# A nanobody against a DUF1971 domain-containing protein from Sneathiella

Target sequence: MADPFQNLTKYSETPVFTEKSVPKSLQAAHSTKPGVWGKLCVLTGGLEFVLEAPVPVATFIQSGNHAVIEPTVRHHVQVTQPVTFKVEFYRG

Starting nanobody: QVQLVESGGGLVQPGGRLRLSCAASGFTGEISLMQWYRQSPGTERELVAAIFIHFNLIDYGDSVKGRFTISRDNAKTTVYLEMNSLKPEDTATYYCSARALSGKYWGRGTQVTVSS

Modelled complex:
Amino acid sequence: MADPFQNLTKYSETPVFTEKSVPKSLQAAHSTKPGVWGKLCVLTGGLEFVLEAPVPVATFIQSGNHAVIEPTVRHHVQVTQPVTFKVEFYRG
Amino acid sequence: QVQLVESGGGLVQPGGRLRLSCAASGFTGEISLMQWYRQSPGTERELVAAIFIHFNLIDYGDSVKGRFTISRDNAKTTVYLEMNSLKPEDTATYYCSARALSGKYWGRGTQVTVSS
Repeated sequence: MADPFQNLTKYSETPVFTEKSVPKSLQAAHSTKPGVWGKLCVLTGGLEFVLEAPVPVATFIQSGNHAVIEPTVRHHVQVTQPVTFKVEFYRG
Repeated sequence: QVQLVESGGGLVQPGGRLRLSCAASGFTGEISLMQWYRQSPGTERELVAAIFIHFNLIDYGDSVKGRFTISRDNAKTTVYLEMNSLKPEDTATYYCSARALSGKYWGRGTQVTVSS
């Protein structure tokens, strides 16, 4: 499978968040702006990444792995254990 | 050079309102996050409001929710903090910050004093 970020340019990123610093708003449904891709990188620990489909789909993301946030797709994170993570922003 | 310049601070009576501005200039890359923090002497800086530009997302500290509004000027890289129903507890130096790939930047701060 081709890397969805292969032809995209990283242009911004969030601070590193922890289970204590993660914004409440990231734990409720939200999305990126049109044309903006997100790479949610888990640095230590793990979290649940939840896509807001008609039926939500949850994936547990462990350290060293990432979730793909496609433009405008609604999602949230669930933080139930120690974790550090950031979101890197990409566009074409 | 990168600059963040706050303005709009001052002395106001309890129940009053103020509007703070933070003008960003000199950034070569895109800003992803603009925030207002505040700090009273002897305390840690406290997050007041954040605007996550790429997420269409705004977040507020619990103590100001419902009273303060953060907004952004689309034509300029300026962020505002509209402060209503001000209380003596809101007395602090208010700092603007911005995040880009080059790092996190801080303004010099503007003083807000709420006192009768």

The site on this DUF1971 protein includes a strand bearing Tyr11 to Glu13, the loop through Pro15, Pro23 and the helical Lys24 to Leu26, and a loop from His30 to Lys33. In the starting design, the binder's CDR1 and CDR3 meet the stretch from Tyr11 to Pro15, while CDR2 covers much of the rest and reaches target Ile69, Val87 and Phe89. Residues are numbered sequentially along each chain, not by an antibody scheme. All structures and binding effects here are computed and would need confirming by experiment.

1. Of the starting baseline and the N56D candidate, neither is predicted to bind better. In CDR2, Asn56 rests against target Lys33, whereas Asp56 hydrogen-bonds to target Ser31 and forms a salt bridge with Arg74. The cost of desolvating a carboxylate may cancel these gains, and Asn56 stays.

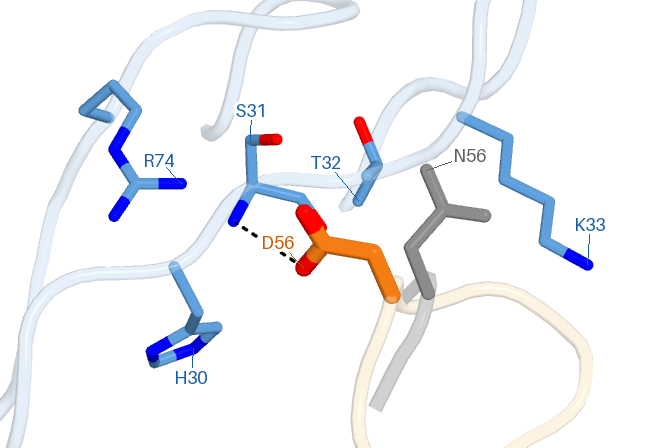
N56D beside target His30 to Lys33 and Arg74, with the old side chain gray, the new one orange and target residues blue. Throughout, dashed lines are the polar contacts of just the one model drawn; the text follows the consensus of the predictions, so the two can differ.

2. What L33R produces is weaker predicted binding. Leu33 of CDR1 lies against target Pro15, a nonpolar ring that probably suits leucine better than a charged group. The candidate cannot be placed reliably, so its contacts are unknown.

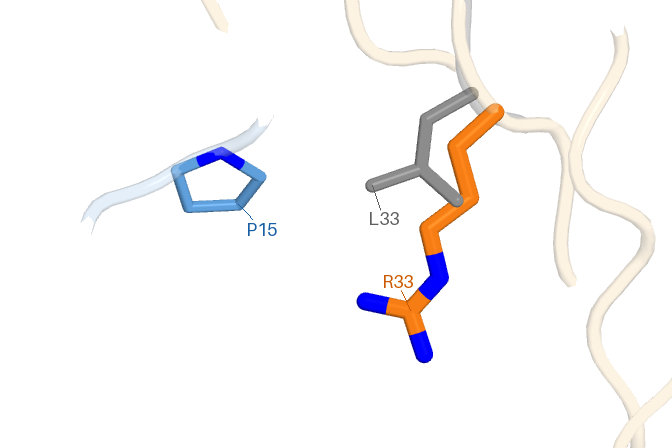
L33R beside target Pro15.

3. F55L with N56D is flagged for a predicted loss of affinity. Phe55 of CDR2 sits among target Leu26, His30, Thr32, Ile69, Val87 and Phe89, with binder Asn56 against target Lys33. No dependable model of the new complex emerges, and the loss cannot be assigned to either substitution alone.

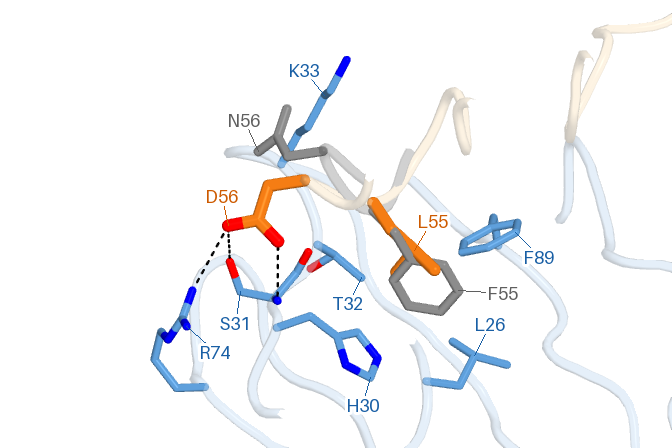
F55L and N56D with target Leu26, His30 to Lys33, Arg74 and Phe89.

4. According to the model, I58T with R99Y likely enhances binding greatly. In CDR3, Arg99 touches target Pro15, while Tyr99 lies along Glu13, Thr14 and Pro15. CDR2 position 58 only grazes target Ser25 before and after. Elsewhere, binder Asp59 gains a hydrogen bond to that serine's backbone, and binder Leu101 leaves target Tyr11. Aromatic packing against proline is a plausible cause, though neither substitution is tested alone. Both enter the baseline.

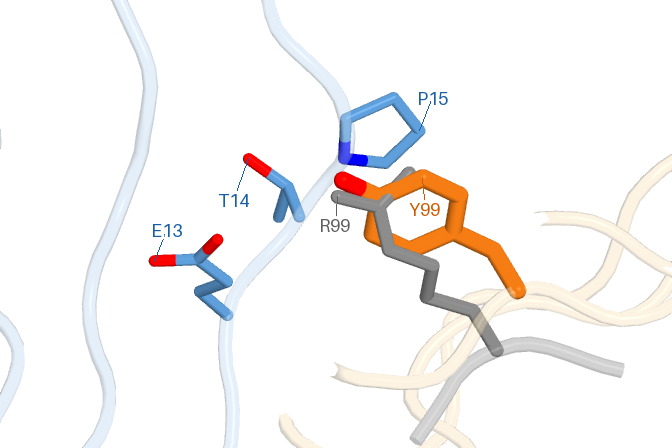
R99Y with target Glu13, Thr14 and Pro15.

5. Between the baseline and the candidate carrying E30M and F52Y, the prediction favors neither. Met30 in CDR1 keeps the contact with target Tyr11 but gives up the salt bridge to Arg91. Tyr52 in CDR2 keeps target Pro23 but loses Phe17. Neither lost contact appears essential, and the baseline stands.

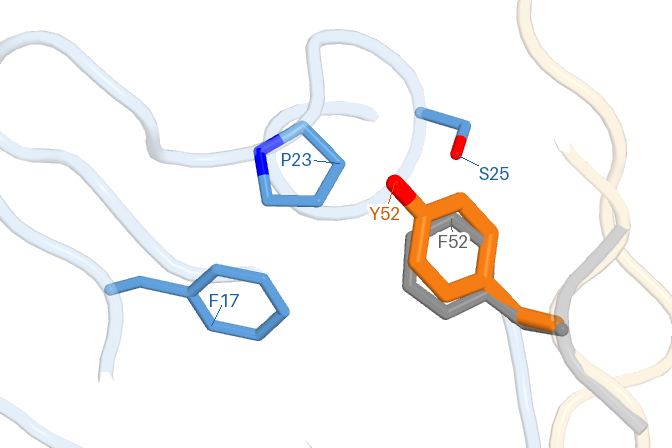
F52Y with target Phe17, Pro23 and Ser25.

6. F52P and L57S together produce much weaker predicted binding. Phe52 covers target Phe17 and Pro23, whereas Pro52 finds no lasting partner. Ser57, also in CDR2, trades packing against target Ser25 and His30 for a hydrogen bond to Ser25. New bonds from binder Asn56 to target Ser31 apparently cannot repay the lost nonpolar contact.

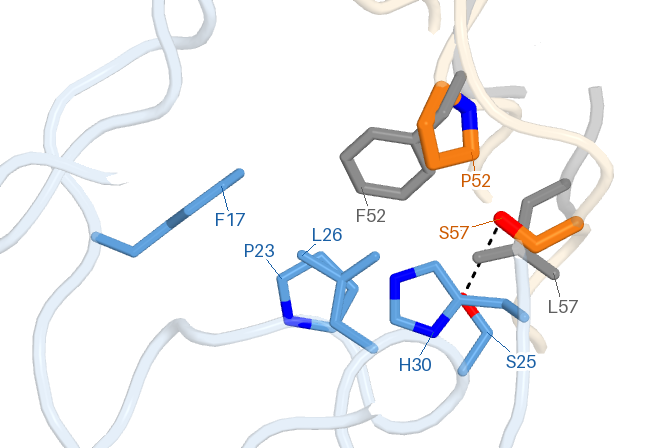
F52P and L57S with target Phe17, Pro23, Ser25, Leu26 and His30.

7. I53Y with F55M registers as probably neutral for computed affinity and is not adopted. CDR2 position 53 keeps its hydrogen bond to target Lys33, made through the binder's backbone. Met55 retains target Leu26, Thr32 and Phe89 but loses His30 and Val87, suggesting that a flexible nonpolar chain can stand in for the ring.

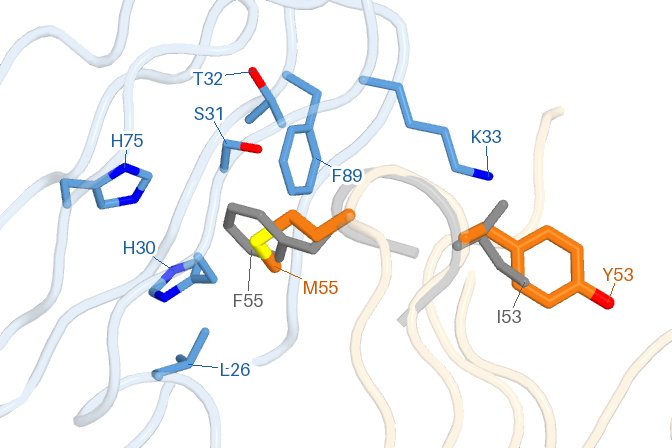
I53Y and F55M with target Leu26, His30 to Lys33, His75 and Phe89.

8. From what the model says, L57A likely enhances binding. Leu57 presses against target Ser25 and His30, which Ala57 hardly reaches. However, binder Phe52 now meets target Leu26, and binder Asn56 hydrogen-bonds to target Ser31, although binder His54 loses packing against target Ser12. Removing bulk may let the rest of CDR2 settle more closely. Ala57 joins the baseline.

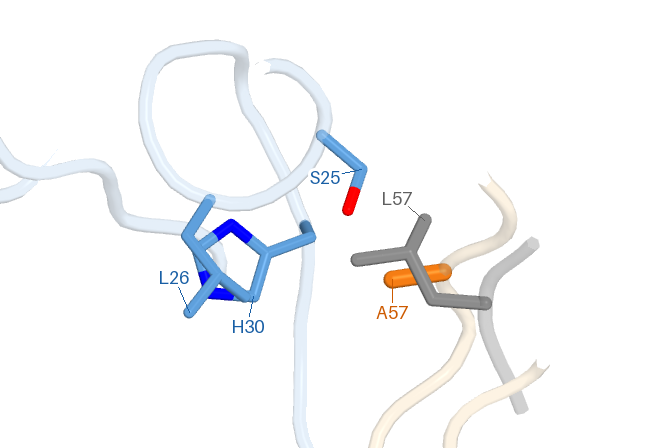
L57A with target Ser25, Leu26 and His30.

9. Of the baseline and the S32K candidate, the better predicted binder is the baseline, by far. Ser32 in CDR1 hydrogen-bonds to the backbone of target Glu13. A long, charged lysine may not fit so near the strand, though there is no trustworthy structure to show this.

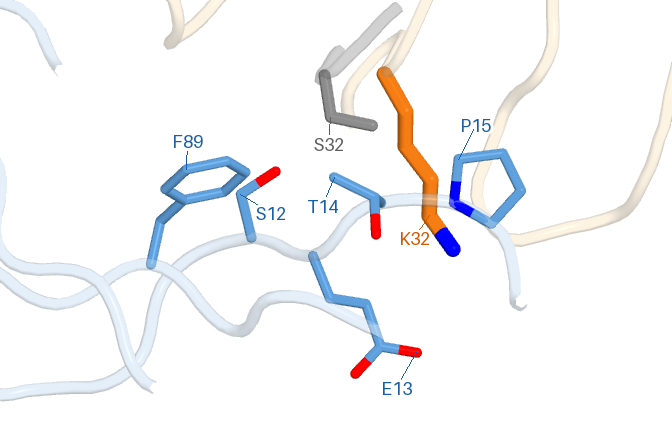
S32K with target Ser12 to Pro15 and Phe89.

10. What L33A produces is much weaker modelled binding. Ala33 no longer holds target Pro15, and binder Phe52 loses target Phe17 and Leu26. Since arginine also fares poorly here, the position seems to need both reach and nonpolar character.

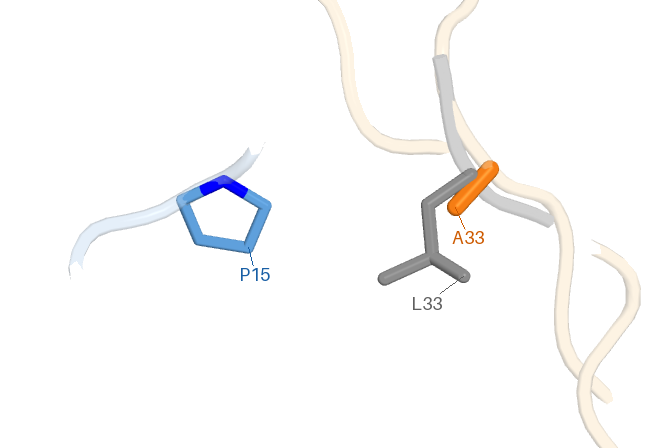
L33A beside target Pro15.

11. I53G is flagged as making little difference to predicted affinity. In this baseline Ile53 only brushes target Lys33, and Gly53 bonds to it through the backbone. The side chain appears dispensable, but the baseline is unchanged.

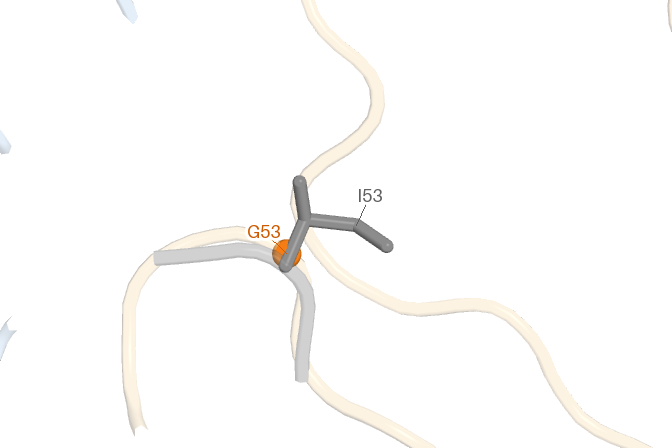
I53G, with no target residue near enough to be drawn.

12. The model indicates that D59Y likely diminishes binding sharply. Asp59 of CDR2 lies against target Pro23 and Ser25, hydrogen-bonding to the backbone of Lys24 and Ser25 and to the serine side chain. Tyr59 keeps only the Pro23 contact, and the salt bridge from binder Asp62 to target Lys24 disappears. A bulky ring seems unable to replace a compact hydrogen-bond acceptor.

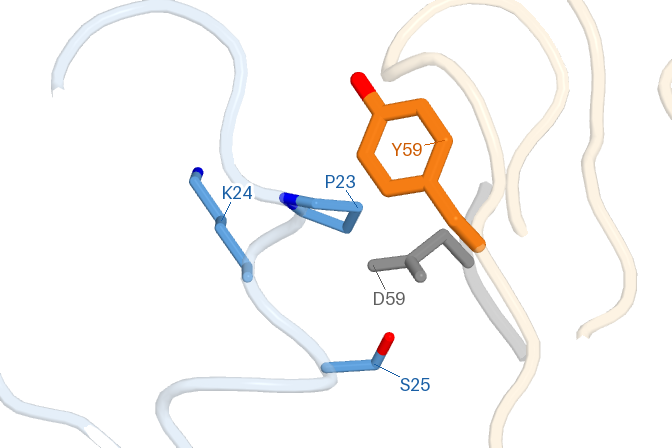
D59Y with target Pro23, Lys24 and Ser25.

13. Between the baseline and the D59N candidate, the prediction favors the baseline. Asn59 preserves the bonds to the backbone of target Lys24 and Ser25 but loses the other contacts with Ser25. Charge may matter too, since backbone amides at the start of a helix welcome a carboxylate.

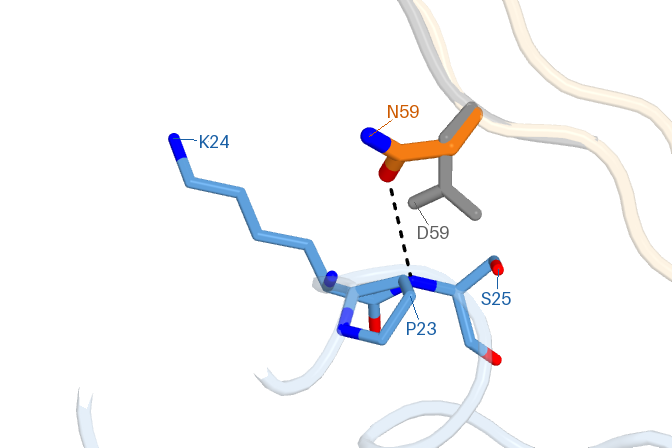
D59N with target Pro23, Lys24 and Ser25.

14. F55Q with N56D produces essentially unaltered predicted binding. Of the phenylalanine's target partners, Gln55 retains only Thr32 and Phe89. Asp56 keeps the bonds to target Ser31 and exchanges Lys33 for packing against His30 and Ser31 and a salt bridge to Arg74. Gains may offset losses, and neither substitution is kept.

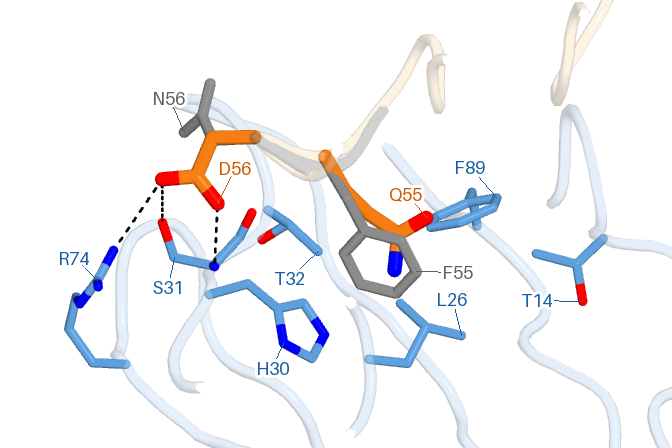
F55Q and N56D with target Leu26, His30 to Thr32, Arg74 and Phe89.

15. D59H with Y99L is flagged for a large predicted loss of affinity. The pair removes both the carboxylate facing target Lys24 and Ser25 and the aromatic ring on target Thr14 and Pro15. Either could matter, and the modelled complex is too uncertain to show what replaces them.

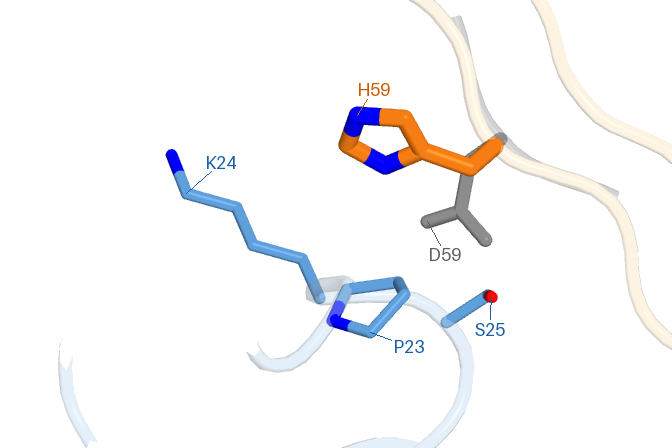
D59H with target Pro23, Lys24 and Ser25.

16. By the model's account, S32N with H54W likely diminishes binding. Asn32 keeps the bond to target Glu13 and adds packing there and on Phe89. In CDR2, Trp54 retains target Tyr11, Lys33 and Phe89 and reaches Val36, but lacks the histidine's hydrogen bonds to Tyr11 and Ser12. Those lost bonds, or crowding at either position, could be responsible.

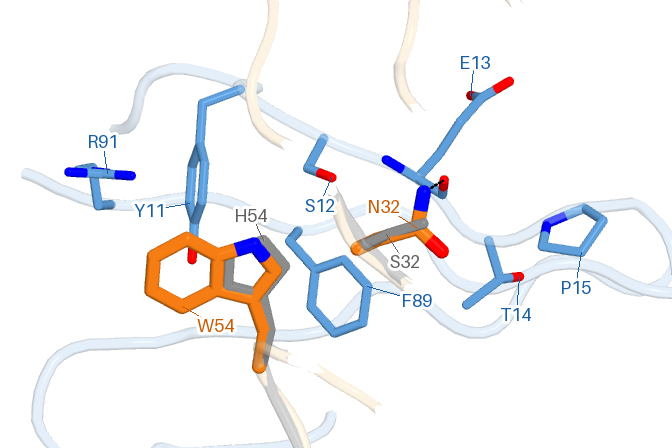
S32N and H54W with target Tyr11 to Pro15, Phe89 and Arg91.

17. Of the baseline and the F52A candidate, the baseline is expected to bind better. Phe52 spans target Phe17, Pro23 and Leu26, a hydrophobic patch that a methyl group seems too short to reach. Binder Asn56 also loses its bonds to target Ser31.

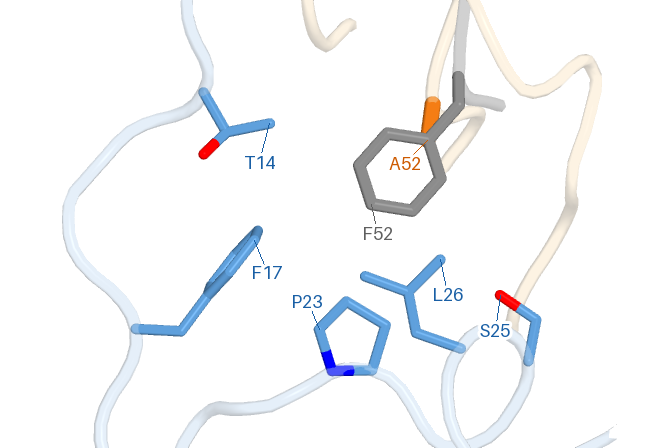
F52A with target Thr14, Phe17, Pro23, Ser25 and Leu26.

18. F55L alone produces about the same computed binding, and Phe55 stays. Leu55 holds target His30, Thr32 and Phe89 while releasing Leu26, Ile69 and Val87, so the pocket apparently need not be full. The loss in candidate 3 may reflect the pairing with N56D or the earlier baseline; the contacts do not settle this.

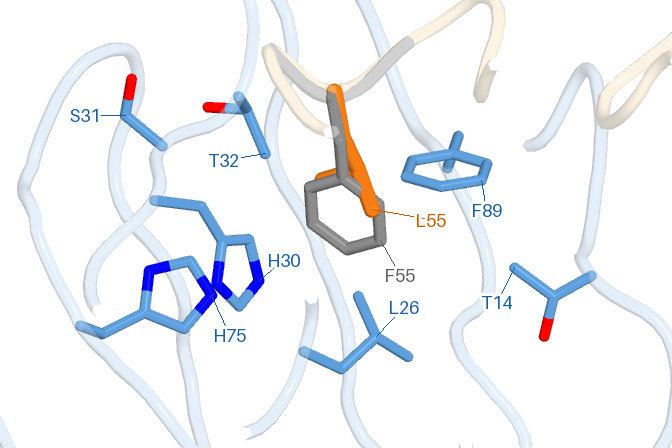
F55L with target Leu26, His30 to Thr32, His75 and Phe89.

19. F52P is flagged for a large drop in predicted affinity. Pro52 abandons target Phe17, Pro23 and Leu26 and merely skims Ser25, while binder Phe55 loses target Ile69. The penalty exceeds that of alanine, perhaps because proline also constrains the CDR2 backbone.

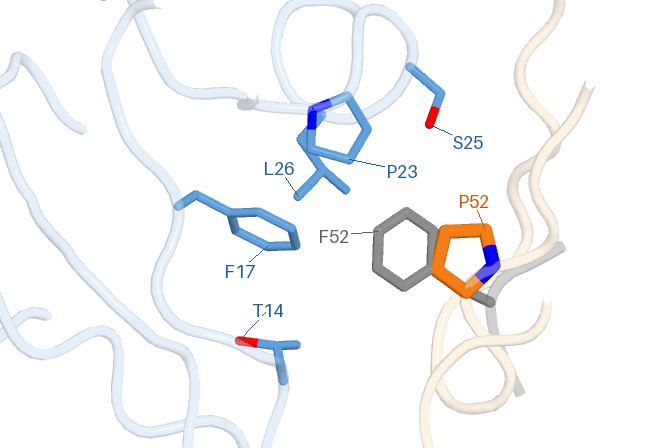
F52P with target Thr14, Phe17, Pro23, Ser25 and Leu26.

The best design is candidate 8, which carries L57A, I58T and R99Y. Its interface is modelled with confidence, and it is predicted to bind far better than the starting nanobody.

Final sequence: QVQLVESGGGLVQPGGRLRLSCAASGFTGEISLMQWYRQSPGTERELVAAIFIHFNATDYGDSVKGRFTISRDNAKTTVYLEMNSLKPEDTATYYCSAYALSGKYWGRGTQVTVSS

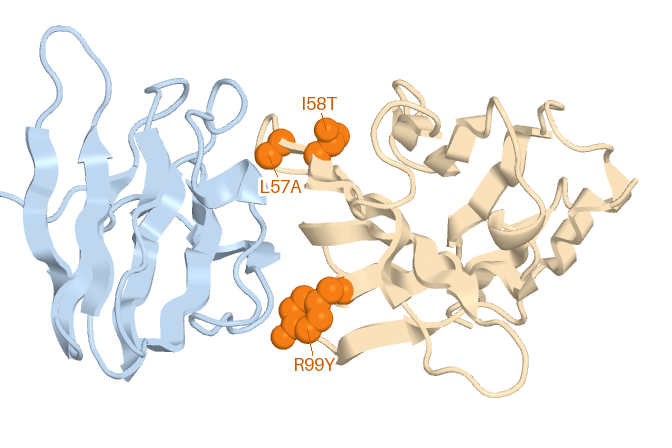
The final complex, with the target pale blue, the binder pale orange and the side chains of Ala57, Thr58 and Tyr99 as orange spheres.

Against this target, the predictions favor a binder that covers two nonpolar patches, with Leu33 on target Pro15 and an aromatic residue at 52 on target Pro23 and its neighbors. Tyr99 adds cover at target Thr14 and Pro15, though its benefit is seen only together with Thr58. Among polar groups, they favor Asp59 facing target Lys24 and Ser25, where even asparagine falls short, and a small Ser32 against the backbone of target Glu13. His54, bonded to target Tyr11 and Ser12, is probably worth keeping, and alanine is preferred to leucine at 57.

Binder positions 30, 53, 55 and 56 are more tolerant, although combined substitutions there can still cost predicted affinity. The changes to avoid are long cationic side chains at 32 or 33, truncation at 33 or 52, proline at 52, and loss of the carboxylate at 59.